Student: The target is a putative pterin-4-alpha-carbinolamine dehydratase from the Terrabacteria group: MAKLEESEILSALKEKIKGWEHTGDEIKKVYNFKDFNASIKFVNNLAGIAESMSHHPDIKIQYNKVTLNLSTHDEGGITSKDIKLAQKADEISS

The starting binder is a nanobody, numbered sequentially: QVQLVESGGGLVQAGGSLRLSCAASGYTDSIAYMGWFRQAPGKEREGVAAMDLKDDDELYADSVKGRFTISRDKGKNTVYLQMDSLKPEDTATYYCAALPKQYSSSPYPHWGQGTQVTVSS

Backbone model:
């Protein structure tokens, strides 16, 4: 899957994955949950999707906060897989 | 509970095609995703394809994208994997899997028994 151009990333941030930010070669979002159990439930649901795609995020859990960083390391940037996984993360978080 | 039953595996020559089926029964309204994993001898189980049952969105691993197609029969909660342009490296046991909507502490996904796909050169 080819690396996205800056304009494609900006379009996705505006239209598909609101609340995500582009930082370096990655996209990033911090989710806030009610408590630690909610954070863990979110991560477990996300893990199933990531495994199904064979594409995995960087995950940081700080109690009720979950930080996701997404990139496609083999391409040195952001691909459509990152955008799709971000969309799924937003869906399971709500 | 959810039961998953796979069928359609077999022996095929390289370049050939197979179609796998997975029928879900039981508490099927609890399923959010259905899909396929595979495991070759001596290798870890890997994701192949999945479908988001909410909107039929299709998810694929890079190794099969463009060759495999996931689809569903809404009326029967049956998911299919059409496997075209098969290669010897596609030889594996293929497992149907389901990810529940209401996810808590239980292990996921739910697994079928597996069906063997063997691709000869």
């Amino acid at each position: 899957m080819a690396k996205l151009e800056e304009s494609e990333i900006l379009s996705a941030l505006k239209e598909k994955i609101k609340g995500w930010e582009h930082t370096g070669d990655e996209i990033k979002k911090v989710y806030n949950f009610k408590d630690f159990n909610a954070s863990i439930k979110f991560v477990n649901n996300l893990a199933g999707i990531a495994e199904s795609m064979s594409h995995h995020p960087d995950i940081k859990i700080q109690y009720n906060k979950v930080t996701l960083n997404l990139s496609t390391h083999d391409e040195g940037g952001i691909t459509s897989k990152d955008i799709k996984l971000a969309q799924k993360a937003d869906e399971i978080s709500s | 509970q959810v039961q998953l039953v796979e069928s359609g595996g077999g022996l095929v020559q390289a370049g050939g095609s197979l179609r796998l089926s997975c029928a879900a029964s039981g508490y099927t309204d609890s399923i959010a995703y259905m899909g396929w994993f595979r495991q070759a001898p001596g290798k870890e189980r890997e994701g192949v394809a999945a479908m988001d049952l909410k909107d039929d969105d299709e998810l694929y691993a890079d190794s099969v994208k463009g060759r495999f197609t996931i689809s569903r029969d809404k009326g029967k909660n049956t998911v299919y994997l059409q496997m075209d342009s098969l290669k010897p490296e596609d030889t594996a046991t293929y497992y149907c899997a389901a990810l529940p909507k209401q996810y808590s502490s239980s292990p996921y996904p739910h697994w079928g028994q597996g069906t063997q796909v063997t691709v000869s050169s």

Which site are we considering?

Tutor: A mostly helical surface spanning parts of target residues 33–54 and 81–94. Every structure and binding change here is computed by a prediction model, not measured. Each round alters the template, our best design so far.

Student: The starting binder has no reliable pose, hence no known contacts. Evaluate aspartate 52 to glutamate in CDR2, with tyrosine 103 to proline and tyrosine 108 to asparagine in CDR3: better, worse or equivalent?

Tutor: Predicted worse. The pose remains uncertain, so contacts offer no explanation.

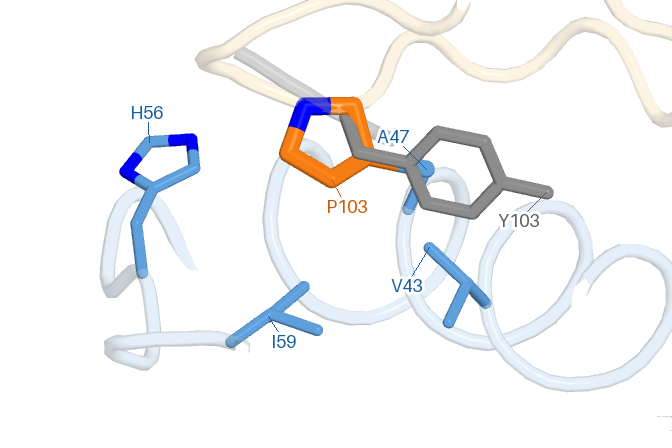
Tyrosine 103 to proline near target Val43, Ala47 and His56, with the old binder overlaid on the new pose (old side chain gray, new orange, target blue). The close-ups each come from a single predicted structure, whose polar contacts are dashed; the discussion ignores those that don't recur across predictions.

Student: Is tyrosine 103 to phenylalanine alone predicted to improve on the template?

Tutor: Yes, an improvement, and it becomes the template. A pose emerges with Phe103 against target Lys41. Only a hydroxyl is removed, and why that helps is unclear.

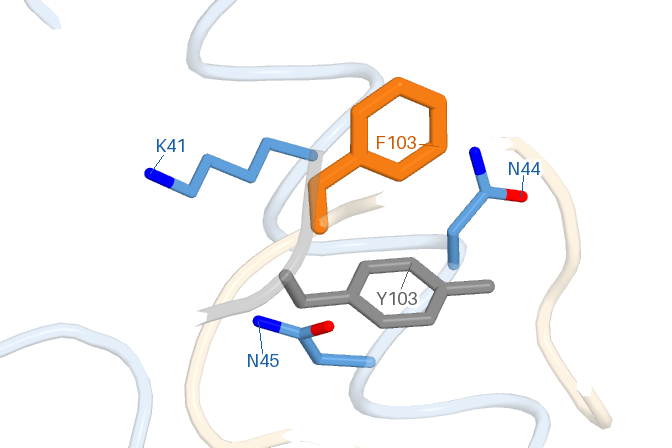
Tyrosine 103 to phenylalanine beside target Lys41, Asn44 and Asn45.

Student: Binder Asp52 forms a salt bridge with target Lys88, but it and Asp55 sit near the target's negative Glu91. Is aspartate 52 to leucine, aspartate 55 to serine and phenylalanine 103 to aspartate an upgrade?

Tutor: Yes, a large predicted upgrade, and all three carry forward. The pose shifts: Leu52 lies against target Lys88 and Glu91, Ser55 hydrogen-bonds to Glu91, and Asp103 grazes Ser94. Binder Tyr33 gains target Asn45 and Gly48, while salt bridges to Glu91 and Lys84 disappear. Relieving charge repulsion plausibly helps, though no single swap can take credit.

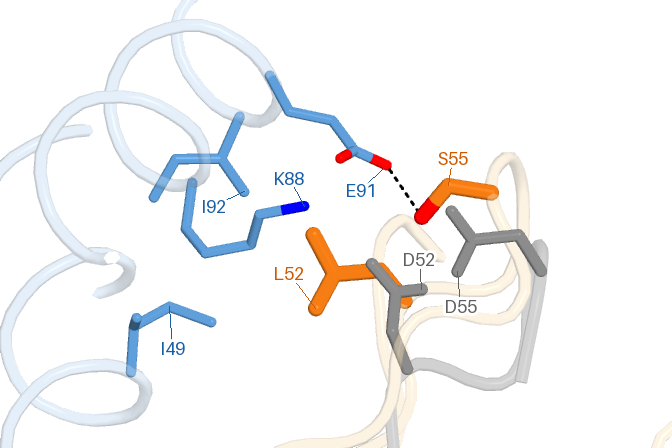
Aspartate 52 to leucine and aspartate 55 to serine near target Lys88 and Glu91.

Student: In CDR3, Pro100 rests on target Lys41, and its backbone hydrogen-bonds to Asn45. Should proline 100 to valine bind worse than the template?

Tutor: Yes, far worse in the prediction, with no dependable pose. Proline's ring may hold the loop in shape.

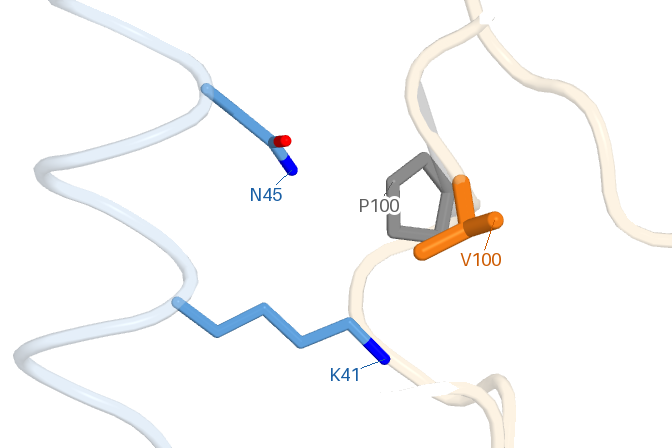
Proline 100 to valine beside target Lys41 and Asn45.

Student: Tyr33 in CDR1 lies across target Asn45, Gly48 and Ile49, hydrogen-bonding to the backbone of Asn45 and Ile49. How does tyrosine 33 to methionine compare?

Tutor: A much worse binder, as modelled. Methionine keeps Gly48 and Ile49 but loses Asn45 and both hydrogen bonds, and binder Leu59 leaves target Lys84. Hydrophobic bulk apparently cannot replace the ring and hydroxyl.

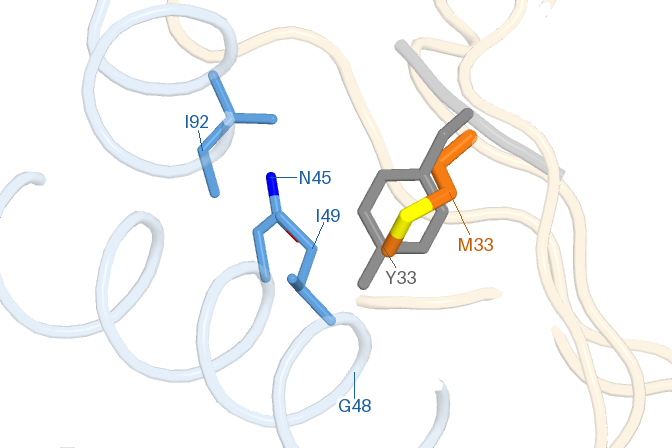
Tyrosine 33 to methionine near target Asn45, Gly48 and Ile49.

Student: Binder Leu52 touches target Lys88 and Glu91, Asp57 pairs with Lys88, and Asp103 brushes Ser94. Would leucine 52 to valine, aspartate 57 to tyrosine and aspartate 103 to serine be an improvement?

Tutor: No, a big predicted step backward, leaving the pose uncertain. Removing the salt bridge may contribute, but the swaps are inseparable here.

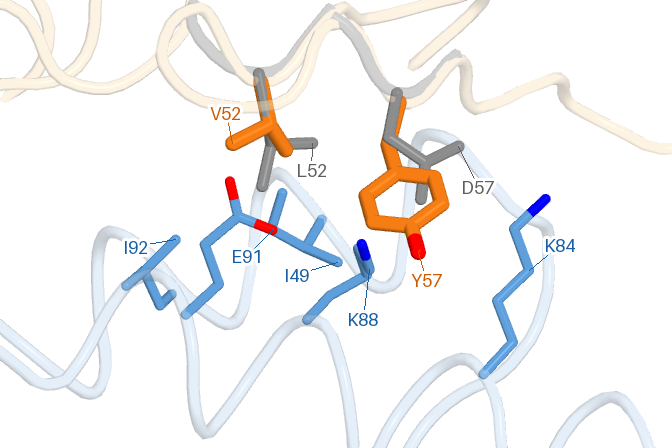
Aspartate 57 to tyrosine and leucine 52 to valine near target Lys88 and Glu91, overlaid on the template's pose.

Student: Ser55 hydrogen-bonds to target Glu91, and Ser104 to Lys41. Leu59 nestles among target Ile49, Ser52, Met53, Lys84 and Lys88. Is serine 55 to histidine, leucine 59 to aspartate and serine 104 to aspartate an upgrade?

Tutor: No, a steep predicted downgrade, without a reliable pose. Burying charge in Leu59's partly hydrophobic niche is one possible cause.

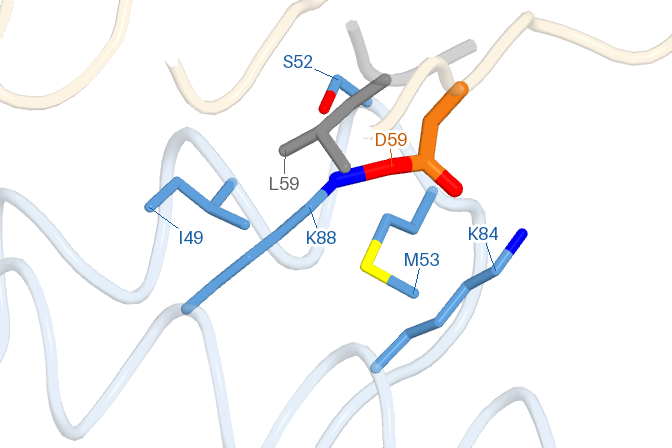
Leucine 59 to aspartate among target Ile49, Ser52, Met53, Lys84 and Lys88.

Student: Gln102 contacts target Phe33, Phe42, Ser93 and Ser94, and hydrogen-bonds with Lys41 and Ala38's backbone. Should glutamine 102 to asparagine weaken binding?

Tutor: Yes, sharply, the model suggests, and the pose becomes uncertain. One carbon shorter, the amide probably cannot reach Ala38.

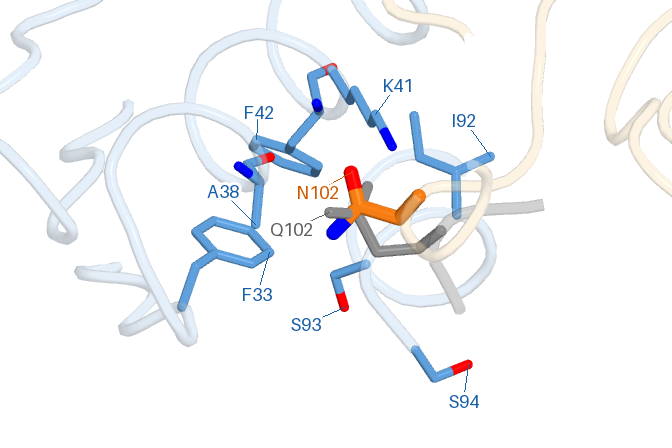
Glutamine 102 to asparagine near target Phe33, Ala38, Lys41 and Phe42.

Student: Ala50 in CDR2 only skims target Ser52. Evaluate alanine 50 to glutamine.

Tutor: Predicted far worse, with no trustworthy pose. There may be little room for a larger side chain.

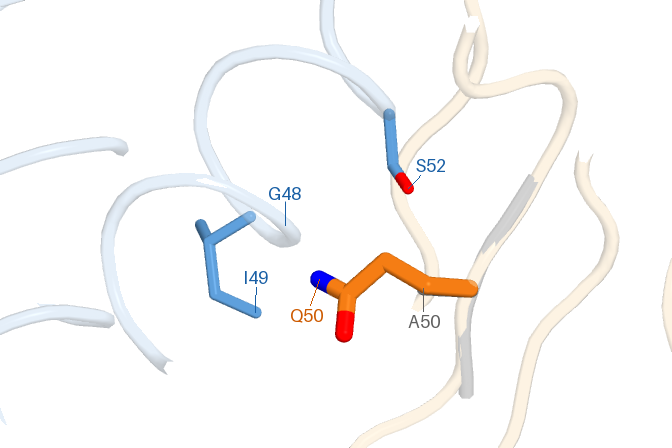
Alanine 50 to glutamine near target Ile49 and Ser52, overlaid on the template's pose.

Student: Binder Leu52 and Ser55 meet target Glu91, and Leu59 fills its niche by Met53. Does leucine 52 to tyrosine, serine 55 to asparagine and leucine 59 to glutamate improve matters?

Tutor: No, a major predicted setback, and no firm pose remains. Charge at binder position 59 is again suspect, though never tested alone.

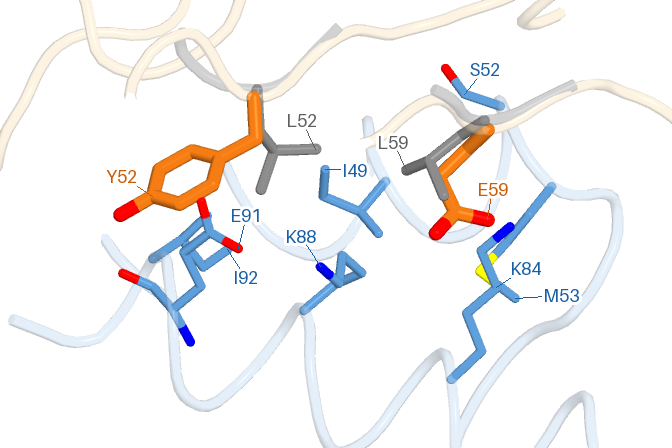
Leucine 59 to glutamate and leucine 52 to tyrosine near target Ile49, Met53 and Lys88, overlaid on the template's pose.

Student: Gln102 and Ser104 both hydrogen-bond to target Lys41, which Pro107 just reaches. Is glutamine 102 to leucine, serine 104 to glutamate and proline 107 to tyrosine an upgrade?

Tutor: No, a large predicted downgrade. Leu102 and Tyr107 press against Lys41, but the bond to target Ala38 vanishes and Glu104 keeps only its backbone bond. Binder Lys101 and Ser106 lose their bonds to Lys41 too. Added packing seemingly cannot replace this network.

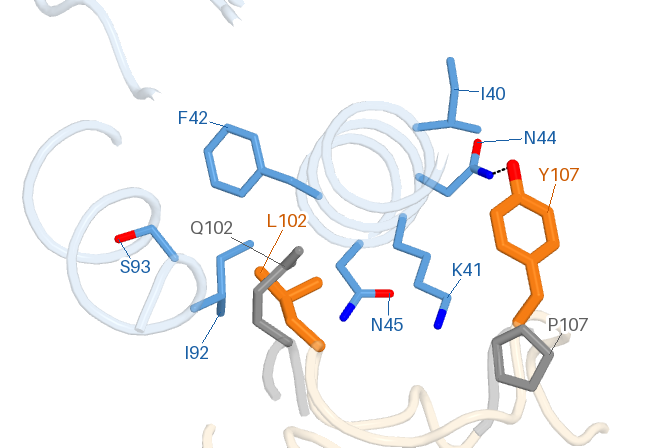
Glutamine 102 to leucine and proline 107 to tyrosine near target Lys41, Phe42 and Ser93.

Student: Asp103 makes only a glancing contact with target Ser94. Should aspartate 103 to glycine bind worse?

Tutor: Yes, far worse by prediction, with no convincing pose. That slight contact doesn't explain it; perhaps glycine makes CDR3 too flexible.

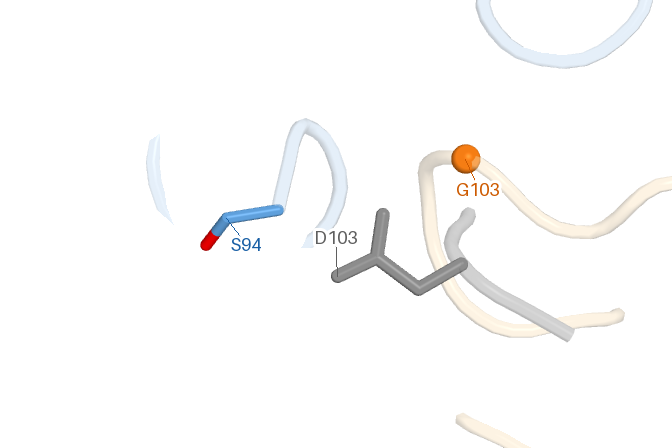
Aspartate 103 to glycine near target Ser94, overlaid on the template's pose.

Student: Tyr33 bonds to target Asn45 and Ile49, while Ser104 and Lys101's backbone hold Lys41. How do tyrosine 33 to glutamine, lysine 101 to glutamate and serine 104 to glutamine fare together?

Tutor: Much worse, as computed, and the pose is unresolved. Given the methionine result, losing Tyr33 might be enough.

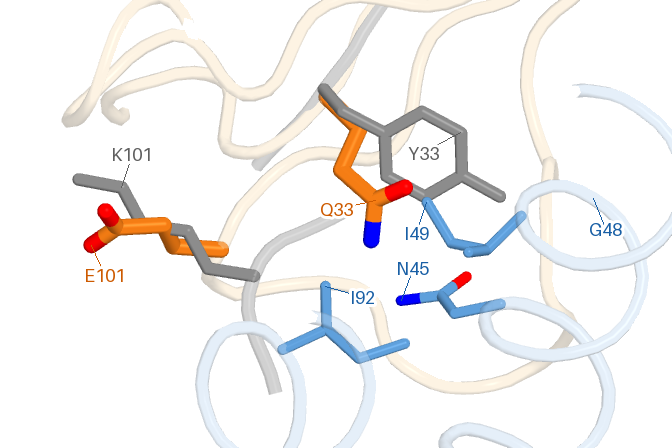
Tyrosine 33 to glutamine and lysine 101 to glutamate near target Asn45, Gly48 and Ile49, overlaid on the template's pose.

Student: Leu99 in CDR3 leans on target Asn45. Is leucine 99 to phenylalanine an improvement?

Tutor: Yes, a predicted improvement, and the new template. Phe99 keeps Asn45 and adds target Gly48. Glycine has no side chain, which probably lets the ring lie close to the helix.

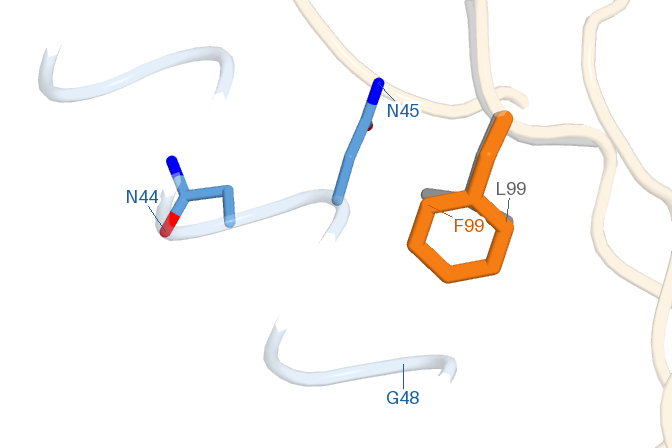
Leucine 99 to phenylalanine near target Asn44, Asn45 and Gly48.

Student: Glu58 in CDR2 hydrogen-bonds through its backbone to target Lys84. Is glutamate 58 to aspartate an upgrade?

Tutor: No, a sideways move in predicted binding, so Glu58 stays. The bond survives, presumably because it doesn't involve the shortened side chain.

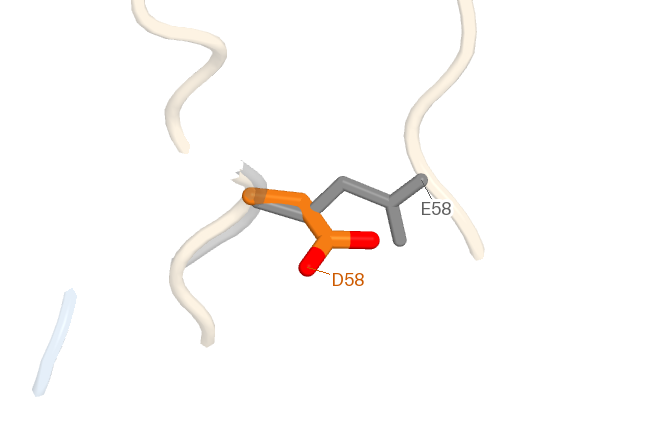
Glutamate 58 to aspartate, with no target residue close enough to draw.

Student: Ala50 still has just its faint contact with target Ser52. Should alanine 50 to isoleucine bind worse?

Tutor: Yes, it is predicted worse. Ile50 packs against target Ile49 and Ser52, but binder Leu59 loses both, and Glu58 loses its bond to target Lys84. As with glutamine, crowding seems likely.

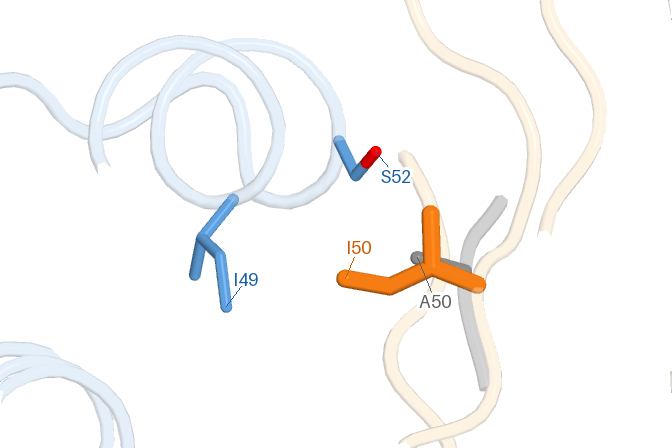
Alanine 50 to isoleucine beside target Ile49 and Ser52.

Student: Which design is best overall?

Tutor: The template carrying Leu52, Ser55, Phe99 and Asp103, with a confident interface and far better predicted binding than the start: QVQLVESGGGLVQAGGSLRLSCAASGYTDSIAYMGWFRQAPGKEREGVAAMLLKSDDELYADSVKGRFTISRDKGKNTVYLQMDSLKPEDTATYYCAAFPKQDSSSPYPHWGQGTQVTVSS

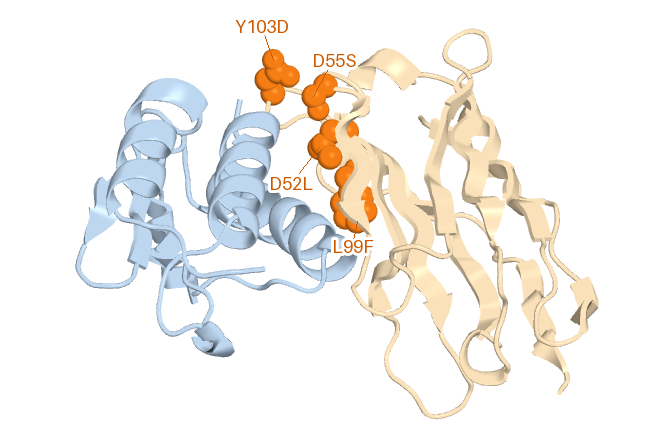
The final complex, target pale blue and binder pale orange, with side chains that differ from the start as orange spheres.

Student: So what does this target want?

Tutor: The predictions favor aromatic rings over target Asn45 and Gly48, from binder Tyr33, with its hydroxyl, and Phe99. They favor a CDR3 that surrounds target Lys41 with hydrogen bonds, keeping Pro100, the full length of Gln102, and probably the small Ser104.

In CDR2, the evidence comes mostly from combined swaps. It points to uncharged binder residues at 52 and 55 facing target Glu91, Asp57 paired with Lys88, and hydrophobic Leu59 by Ile49 and Met53. Binder framework residues 60–62 add contacts with target Ser52, Ser54 and Lys81, though none is varied.

The predictions argue against enlarging binder Ala50, placing glycine at 103, trading hydrogen bonds for bulk and, more tentatively, putting negative charge at 59.